The target is phosphohistidine phosphatase SixA from Nitrospirota.

Target sequence: MKLYLLRHGEAKSKDEDPEQALTDNGQAAVLRVASFAQGAGVSAARIVHSGKRRARQTAEIIAGLLKPTPALSASDGLDPMDEPGIWMSRLDEEKQPIMLVGHLPYMGRLASVLLCGNSEKETITFTAGSMLCLHRSTEGAWTVQWMITPAMLR

Starting minibinder sequence: QREPDPDDAETPADRLRRRRNRPEQREDDREFLRRLLRELRRRLRQGPSGEHARILRRLIRMIERMLQ

Modelled complex:
């Protein structure tokens, strides 16, 4: 089973925009990641995001580029300071490829608890707009398949 | 010094990426956006479902605005 973890694209500061929408640069970066992912055959049944505007916009861009179109939804448990154990437990029940769109430090903590059992150990560095692909074996072991960043695609 | 939300904290890598917004990169981005716009318009003409069509139209408008 494949899991895709995305950090939202570059967003405006709260001073620029109380809703913290993606910047133009952030939108372009996510479009490049989405286009690459589609060409590489990335497929997910669902994209789930935190509901924050920057995460929703990121998820919508990805959904628009992937074939077939993933189902989109918002969920609790993906906010920056949420405990990763919530989604770690939910992922035990996911049988189809799924994508989660969220924030730091959450995405790093979730990746670390899945990969090494310790959410506080530093394992994966997420730059804005980065996509990490993890695979879960039939025995429940998580491994890194690949990671792409917007900087790699410029 | 303002205390950012944890997710708003800009990393060293974020700062480096932002400083790469040079004219050449802007023109490369515009060429990419034009190619993507043509592809998304083609997909929309294929008659996708209502929700998928809505997402495609939103992306097309986003890219059109970025090319202004």
């Amino acid at each position: 089973m494949k899991l895709y973890l995305l950090r939202h694209g570059e967003a405006k500061s709260k001073d620029e925009d109380p809703e913290q929408a993606l910047t133009d640069n952030g939108q372009a970066a996510v479009l490049r990641v989405a286009s690459f992912a589609q060409g590489a055959g990335v497929s997910a049944a669902r994209i789930v995001h935190s509901g924050k505007r920057r995460a929703r916009q990121t998820a919508e861009i990805i959904a628009g580029l992937l074939k077939p179109t993933p189902a989109l939804s918002a969920s609790d448990g993906l906010d920056p300071m949420d405990e990763p154990g919530i989604w770690m437990s939910r992922l035990d029940e996911e049988k189809q490829p799924i994508m989660l769109v969220g924030h730091l430090p959450y995405m790093g903590r979730l990746a670390s608890v899945l990969l090494c059992g310790n959410s506080e150990k530093e394992t994966i560095t997420f730059t804005a707009g980065s996509m990490l692909c993890l695979h879960r074996s039939t025995e429940g072991a998580w491994t890194v398949q690949w990671m792409i960043t917007p900087a790699m695609l410029r | 010094q303002r205390e950012p939300d944890p997710d708003d904290a800009e990393t060293p890598a974020d700062r480096l990426r932002r400083r790469r917004n040079r004219p050449e990169q802007r023109e490369d981005d515009r060429e990419f956006l034009r190619r993507l716009l043509r592809e998304l318009r083609r997909r929309l003409r294929q008659g996708p479902s209502g929700e998928h069509a809505r997402i495609l139209r939103r992306l097309i408008r986003m890219i059109e605005r970025m090319l202004q």

All structures and binding outcomes here are computed predictions, and none comes from an experiment.

Candidate 1 makes D5H and M66A in the starting design, which serves as the parent sequence. Binder loop residue Asp5 grazes target Lys14, and Met66 in helix 3 rests on target Gln27, Ala28 and Leu31. Is this variant predicted to outperform the parent sequence at binding?

Result: No, it is predicted to underperform badly, and both edits are dropped. No reliable bound structure emerges. Alanine may leave a gap where methionine covered the target helix, although D5H could share the blame.

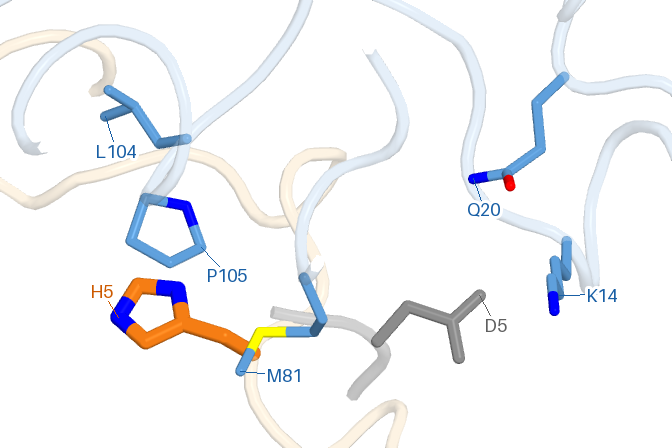
D5H is laid onto the parent's pose, with the old side chain gray, the new one orange, and target residues including Lys14, Met81 and Leu104 blue. Dashes in these pictures mark polar contacts in a single prediction; the text follows the consensus of the predictions, so the two can differ.

Candidate 2 edits binder helix 2. Glu39 forms a salt bridge with target Lys67, while Arg43 lies against that lysine and hydrogen-bonds to the backbone of target Gly64 and Leu65. What happens to predicted binding when the binder carries E39W and R43H?

Result: Binding probably deteriorates sharply, so the parent sequence stays. Trp39 lies against target Gln38, Leu65 and Lys67, and His43 keeps only the Lys67 contact. The added bulk apparently cannot replace the salt bridge and backbone hydrogen bonds.

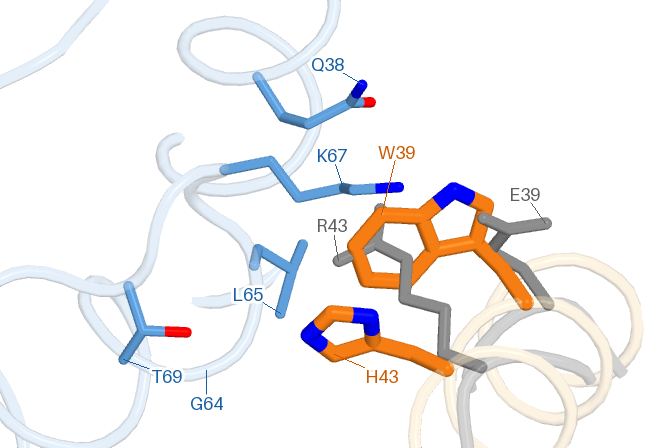
R43H and E39W appear with target Gln38, Gly64, Leu65 and Lys67.

Candidate 3 alters two separate sites. Binder loop residue Asp7 pairs with target Arg54 and hydrogen-bonds to His8, His103 and the Leu104 backbone. Binder Phe32, in helix 2, covers target Leu31, Arg32 and Ser35. If we introduce D7V and F32T, should we expect the binder to improve?

Result: No, expect a steep decline, and neither edit is kept. The binder cannot be placed with confidence. Valine cannot pair with arginine and threonine offers far less nonpolar surface than phenylalanine, so either edit could be responsible.

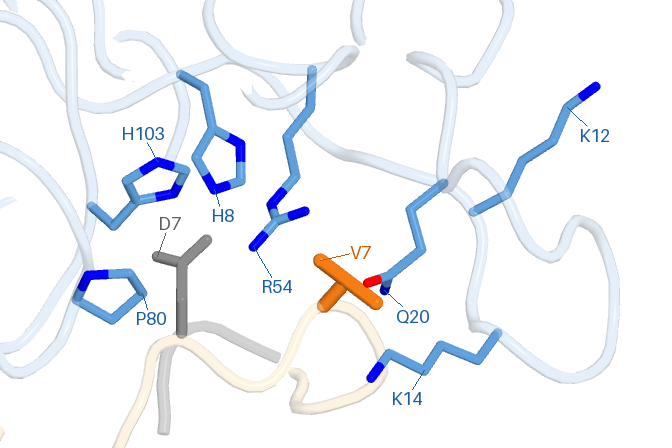
D7V is overlaid on the parent's pose beside target His8, Arg54 and His103.

Candidate 4 carries A9G, H52Q and L59I. Binder loop residue Ala9 brushes target Arg7. In binder helix 3, His52 hydrogen-bonds to target Thr69, and Leu59 sits on target Ile61 and Gly64. True or false: this variant would outperform the parent sequence in predicted binding.

Result: False, the two would roughly tie, and the parent sequence stands. Gly9 makes only faint contacts, Gln52 just reaches target Thr69, and Ile59 still meets target Ile61. Keeping a hydrophobic side chain of the same size at position 59 may explain the tolerance.

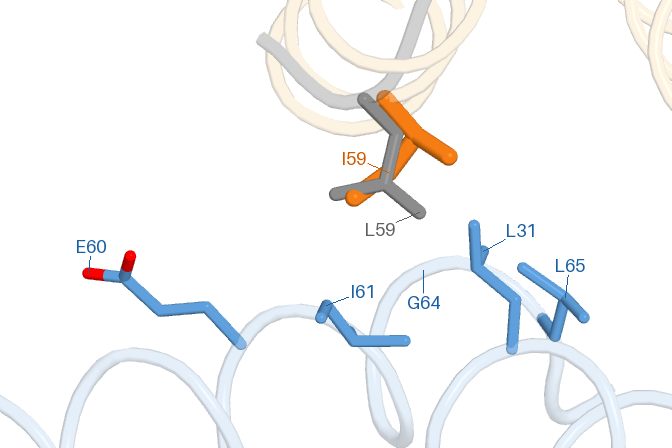
L59I is shown among target Leu31, Ile61, Gly64 and Leu65.

Candidate 5 carries P6A and I63F. Binder loop residue Pro6 leans on target Met81, and Ile63 in helix 3 contacts target Leu31. True or false: this variant is predicted to bind less tightly than the parent sequence.

Result: True, its computed binding is much weaker, and it is set aside. There is no trustworthy pose to inspect. A rigid ring may crowd target Leu31, or losing proline may loosen the binder's loop.

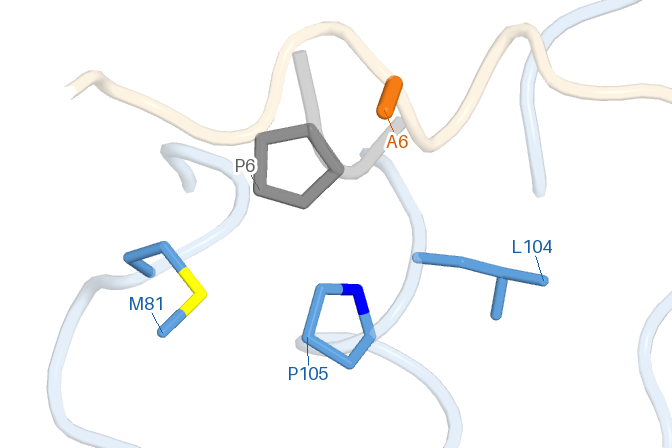
P6A appears near target Met81, Leu104 and Pro105.

Candidate 6 combines R17E, D28E and R41K. Binder Arg17, in helix 1, forms a salt bridge with target Glu10. In binder helix 2, Asp28 skims target Arg32 and Arg41 has no lasting contact. Does this variant outperform the parent sequence in modelled binding?

Result: No, they perform alike, and the edits are not adopted. Glu17 hydrogen-bonds to target Thr127 and touches Ala151, while the two conservative edits change little. Binder Asp29 also loses its salt bridge to target Arg154. Both lost bridges seem dispensable, or else the new contacts compensate.

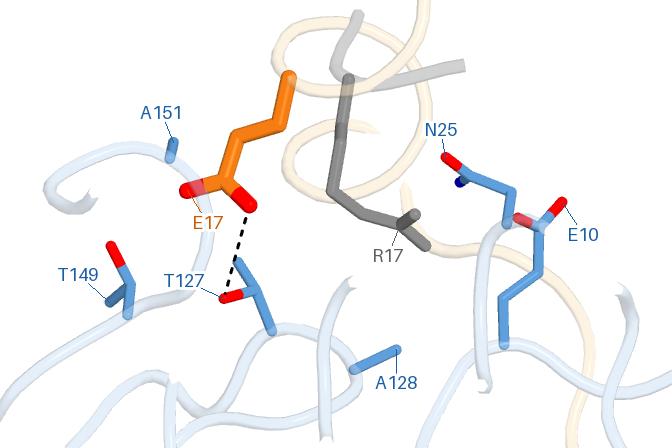
R17E is drawn with target Glu10, Thr127 and Ala151.

Candidate 7 involves binder loop residue Arg2, which has no stable partner, and two helix 3 residues: Leu56, which grazes target Gly64, and Ile63, which rests on target Leu31. What happens to predicted binding with R2Y, L56Y and I63E?

Result: Binding probably deteriorates severely, and the parent sequence remains. No dependable complex is found. Placing a carboxylate against the nonpolar target Leu31 is a plausible cause, though the tyrosines cannot be cleared.

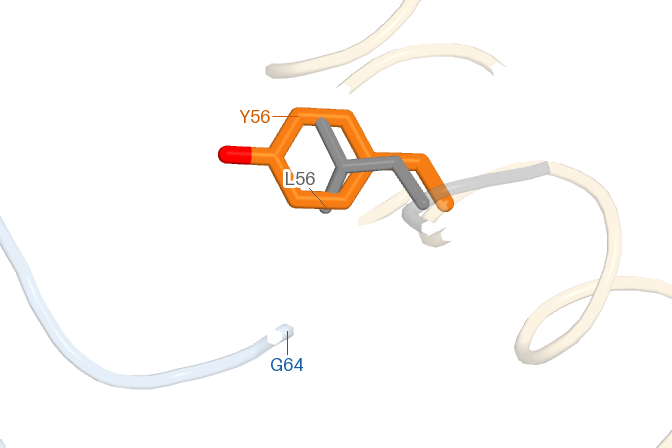
L56Y is shown beside target Gly64.

Candidate 8 changes binder Leu36, which contacts target Leu31 from helix 2, and binder Arg58, which forms a salt bridge with target Glu60 from helix 3. If we introduce L36Y and R58N, should we expect improvement?

Result: No, expect a large decline, and both edits are discarded. Tyr36 trades target Leu31 for Leu65 and a hydrogen bond to Ser35. Binder Asn58 has no steady partner, and binder Leu40 loses target Leu65. The larger, more polar tyrosine may disrupt the leucine cluster.

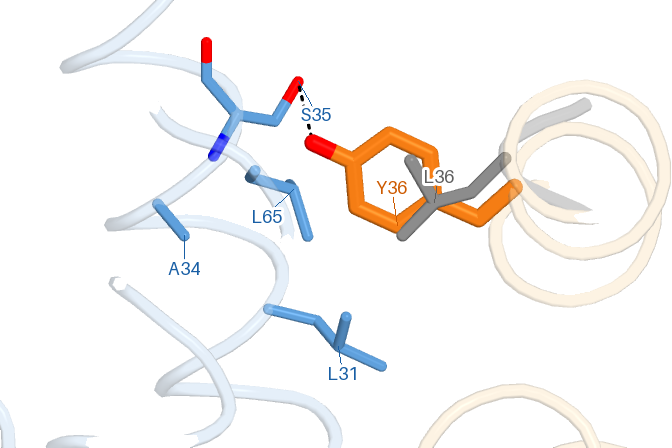
L36Y appears with target Leu31, Ser35 and Leu65.

Candidate 9 carries D5N and R43P. Binder Asp5 lightly touches target Lys14, and binder Arg43 hydrogen-bonds to the backbone of target Gly64 and Leu65. True or false: this variant would be expected to outperform the parent sequence.

Result: False, it would underperform, and it is not retained. Asn5 brushes target Leu104, and Pro43 makes no lasting contact. Proline cannot donate arginine's hydrogen bonds and tends to distort helices, which likely contributes.

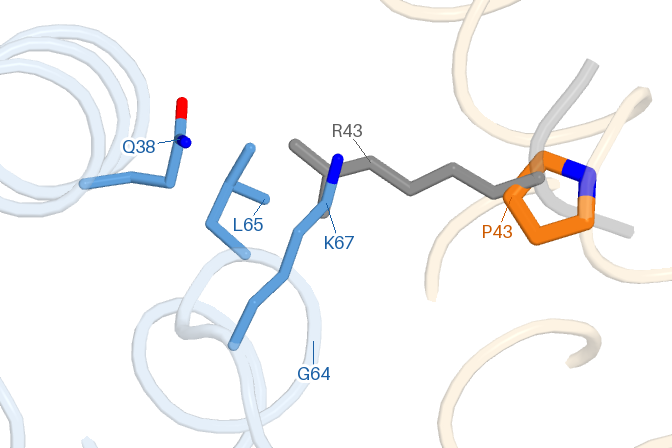
R43P is drawn near target Gly64, Leu65 and Lys67.

Candidate 10 combines R20M, L36F and I63L. Binder Arg20, in helix 1, just reaches target Ala151, while binder Leu36 and Ile63 both press on target Leu31. True or false: this variant has weaker predicted binding than the parent sequence.

Result: True, by a wide margin, so the parent sequence is unchanged. No convincing bound arrangement emerges. Both replacements around target Leu31 are hydrophobic, which suggests that shape matters there too, although no edit is isolated.

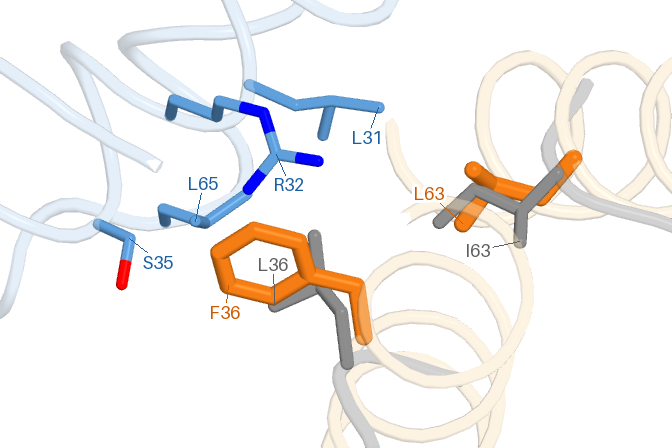
L36F and I63L are shown with target Leu31, Ser35 and Leu65.

Candidate 11 carries D14E, R43K and L56W. Binder Asp14, in helix 1, pairs with target Arg7 and hydrogen-bonds to the Ala128 backbone. Binder Arg43 bonds to the backbone of target Gly64 and Leu65, and binder Leu56 skims that glycine. Is this variant predicted to outperform the parent sequence?

Result: No, it is predicted to underperform greatly and is dropped. Glu14 keeps both interactions, and Trp56 gains a hydrogen bond to the target Gly64 backbone. Lys43 loses the backbone bonds yet stays near the positive target Lys67, so it may retain arginine's repulsion without its benefits.

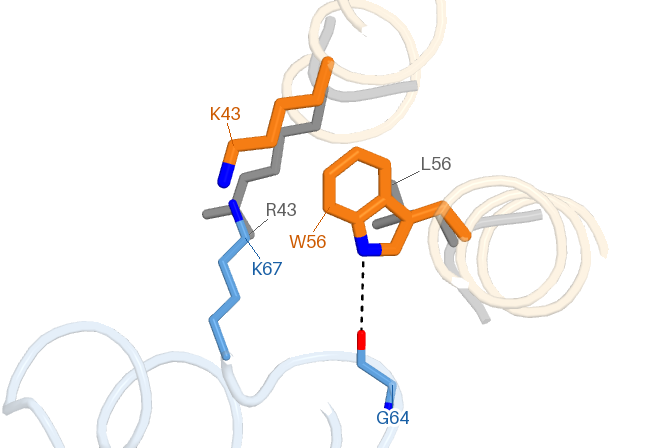
R43K and L56W appear beside target Gly64 and Lys67, with the old binder laid onto the new pose.

Candidate 12 changes binder Asp5, which grazes target Lys14, binder Arg58, which pairs with target Glu60, and binder Leu59, which covers target Ile61 and Gly64. What happens to computed binding with D5N, R58I and L59I?

Result: Binding probably stays level, and the parent sequence is kept. Ile59 preserves both contacts, while Asn5 and Ile58 touch the target only lightly. The bridge to target Glu60 appears unnecessary, making L36Y the likelier problem in candidate 8.

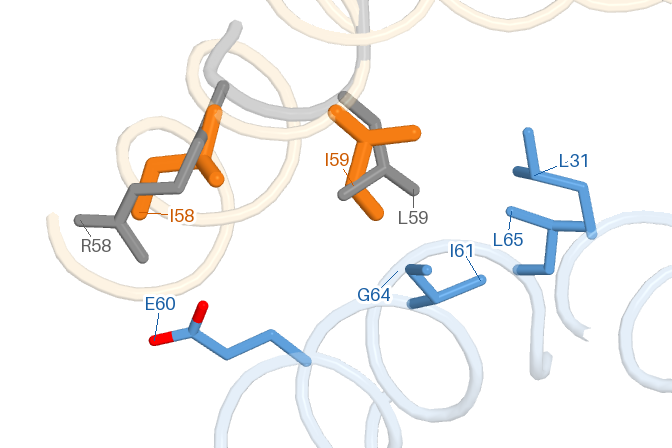
L59I and R58I are drawn with target Glu60, Ile61 and Gly64.

Candidate 13 edits binder Ala9, which brushes target Arg7, binder Glu39, which pairs with target Lys67, and binder Met66, which spans target Gln27, Ala28 and Leu31. If we introduce A9L, E39Q and M66Q, should we expect a better binder?

Result: No, expect a major decline, and none is carried forward. Leu9 makes a backbone hydrogen bond to target Arg7, but neutral Gln39 loses the salt bridge. Gln66 touches target Asp24 and hydrogen-bonds to Gln27, leaving Ala28 and Leu31. The lost charge pair and nonpolar cover probably outweigh these gains.

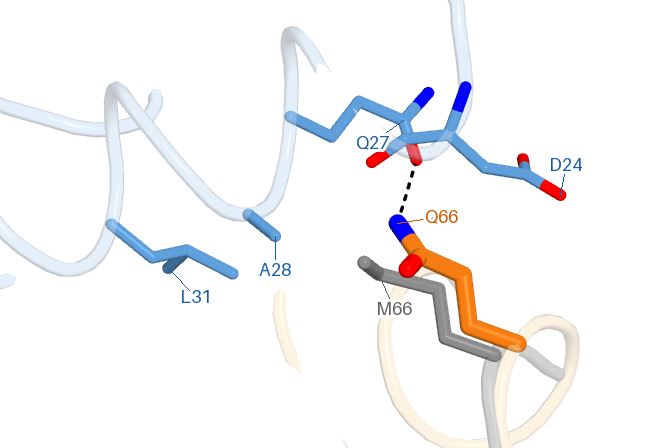
M66Q is shown with target Asp24, Gln27, Ala28 and Leu31.

Candidate 14 pairs D5N with L59T. Binder Asp5 lies at the edge of target Lys14, and binder Leu59 rests on target Ile61 and Gly64. True or false: this variant would beat the parent sequence in predicted binding.

Result: False, it would fall far short, and the parent sequence holds. Asn5 has no stable contact, and Thr59 only skims target Leu31, Glu60 and Leu65. Since D5N is tolerated in candidate 12, the likely cause is a threonine too small and polar for this patch.

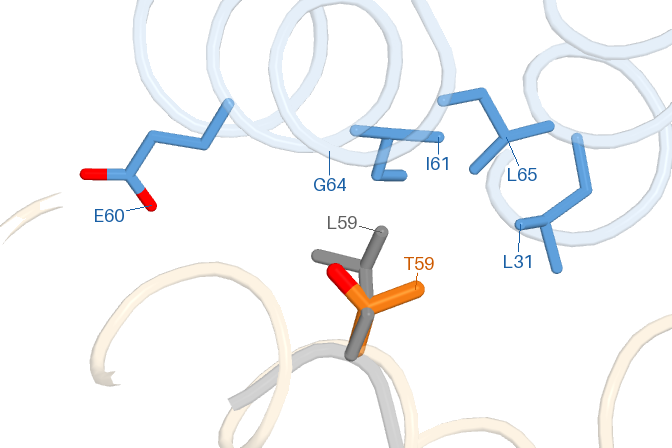
L59T appears among target Leu31, Ile61, Gly64 and Leu65.

Candidate 15 combines R2Y, F32W and M62H. Binder Arg2 has no regular partner, binder Phe32 covers target Leu31, Arg32 and Ser35, and Met62 in helix 3 contacts target Gln27, Leu31 and Ile61. True or false: this variant is expected to bind less tightly than the parent sequence.

Result: True, predicted binding is far weaker, and the edits are rejected. The binder's placement is too uncertain to show contacts. An oversized tryptophan or a polar histidine could each upset the fit around target Leu31.

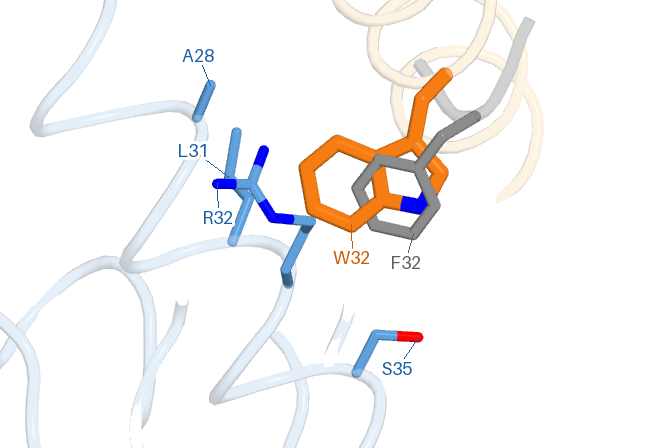
F32W is drawn beside target Ala28, Leu31, Arg32 and Ser35.

Candidate 16 makes G50P and M62L in binder helix 3. Gly50 has no steady contact, whereas Met62 reaches target Gln27, Leu31 and Ile61. Does this variant outperform the parent sequence in computed binding?

Result: No, it underperforms, so the parent sequence stays. Leu62 retains only target Ile61, and Pro50 finds no partner. Proline may strain the helix, or leucine's shorter reach may matter here, and this pair cannot separate the two.

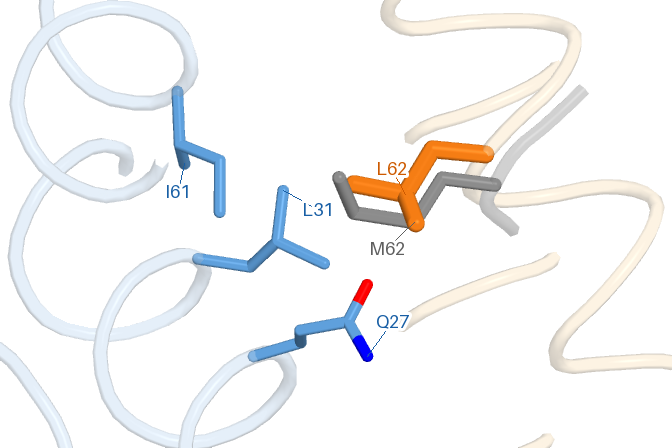
M62L is shown with target Gln27, Leu31 and Ile61.

Candidate 17 alters binder Asp28, which grazes target Arg32, binder Arg58, which pairs with target Glu60, and binder Leu59, which sits on target Ile61 and Gly64. What happens to predicted binding with D28Y, R58H and L59M?

Result: Binding probably deteriorates, and the edits are left behind. Tyr28 settles on target Asp24 and Ala28, and Met59 adds target Leu65. Salt bridges to target Glu60 and Arg154 disappear, but each is also lost in a candidate that ties. The contacts do not clearly explain this decline.

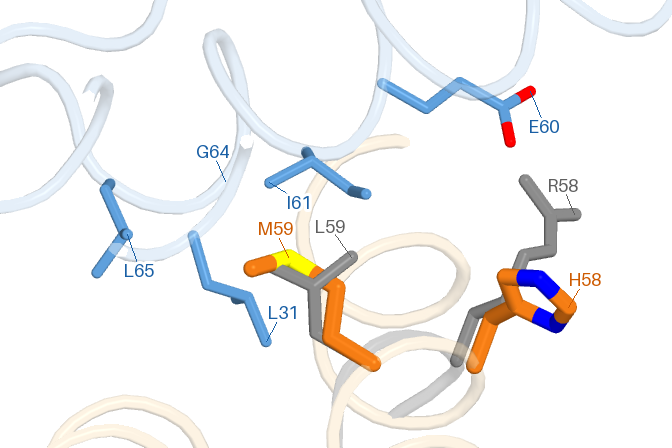
L59M and R58H appear near target Glu60, Ile61, Gly64 and Leu65.

Candidate 18 changes binder Arg17, the salt-bridge partner of target Glu10, and binder Gln25, a loop residue that brushes target Arg154. If we introduce R17Q and Q25L, should we expect the binder to improve?

Result: Yes, improvement is expected, and this variant becomes the parent sequence. Gln17 has no lasting contact, while Leu25 lies against target Asp24 and Asn25. Because replacing Arg17 brings no gain in candidate 6, the new leucine contacts are the likelier source, though neither edit is tested alone.

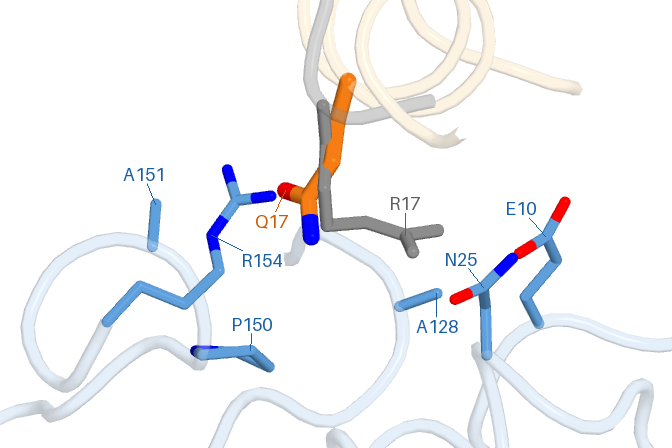
R17Q is drawn with target Glu10, Asn25, Ala151 and Arg154.

Candidate 19 adds H52Q, I55A and M62L to binder helix 3. His52 hydrogen-bonds to target Thr69, Ile55 skims target Glu60, Gly64, Thr69 and Leu72, and Met62 contacts target Gln27, Leu31 and Ile61. True or false: this variant is predicted to bind less tightly than the new parent sequence.

Result: False, it is predicted to bind more tightly, and all three edits are kept. Gln52 retains the hydrogen bond, Ala55 grazes target Gly64, and Leu62 meets only target Ile61. Binder Arg43 gains a hydrogen bond to target Gln38 and binder Glu51 reaches target Thr69, while binder Arg58 loses its salt bridge. H52Q and M62L each appear earlier in candidates that do not improve, so the smaller Ala55 or the changed background may let the helix settle better.

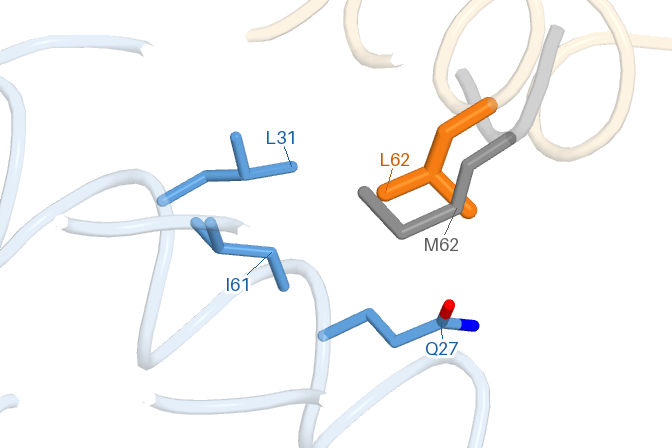
M62L appears beside target Gln27, Leu31 and Ile61.

The best design overall is candidate 19, which carries R17Q, Q25L, H52Q, I55A and M62L and is predicted to bind far better than the start.

Final sequence: QREPDPDDAETPADRLQRRRNRPELREDDREFLRRLLRELRRRLRQGPSGEQARALRRLIRLIERMLQ

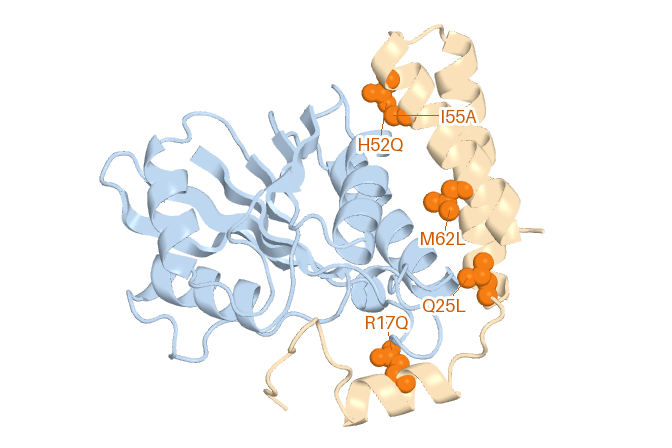
The whole final complex shows the target in pale blue and the binder in pale orange, with side chains that differ from the start as orange spheres.

Against this target, the predictions favor a closely fitted hydrophobic face over target Leu31, Ile61 and Leu65, built from binder Phe32, Leu36, Leu59, Leu62, Ile63 and Met66. Position 59 accepts isoleucine, and position 62 can hold methionine or leucine. Candidates with larger aromatics at 32, 36 or 63, or with small or polar residues on this face, fare much worse, although each carries other edits too.

Around that face, the predictions favor binder Arg43 for hydrogen bonds to target Gln38 and the Leu65 backbone, and every candidate replacing it declines. Binder Glu39 is also safer retained, although its salt bridge is not among the final contacts. Acidic side chains suit the target's basic sites: in the final model, binder Asp7 pairs with target Lys14, Lys52 and Arg54, binder Asp8 and Asp14 with target Arg7, and binder Asp29 with target Arg32 and Arg154.

The salt bridges from binder positions 17 and 58 appear expendable, and new prolines in the helices are best avoided. The predicted gains come with Gln17 and Leu25 together, then Gln52, Ala55 and Leu62 together, in a binder that keeps its hydrophobic face nonpolar.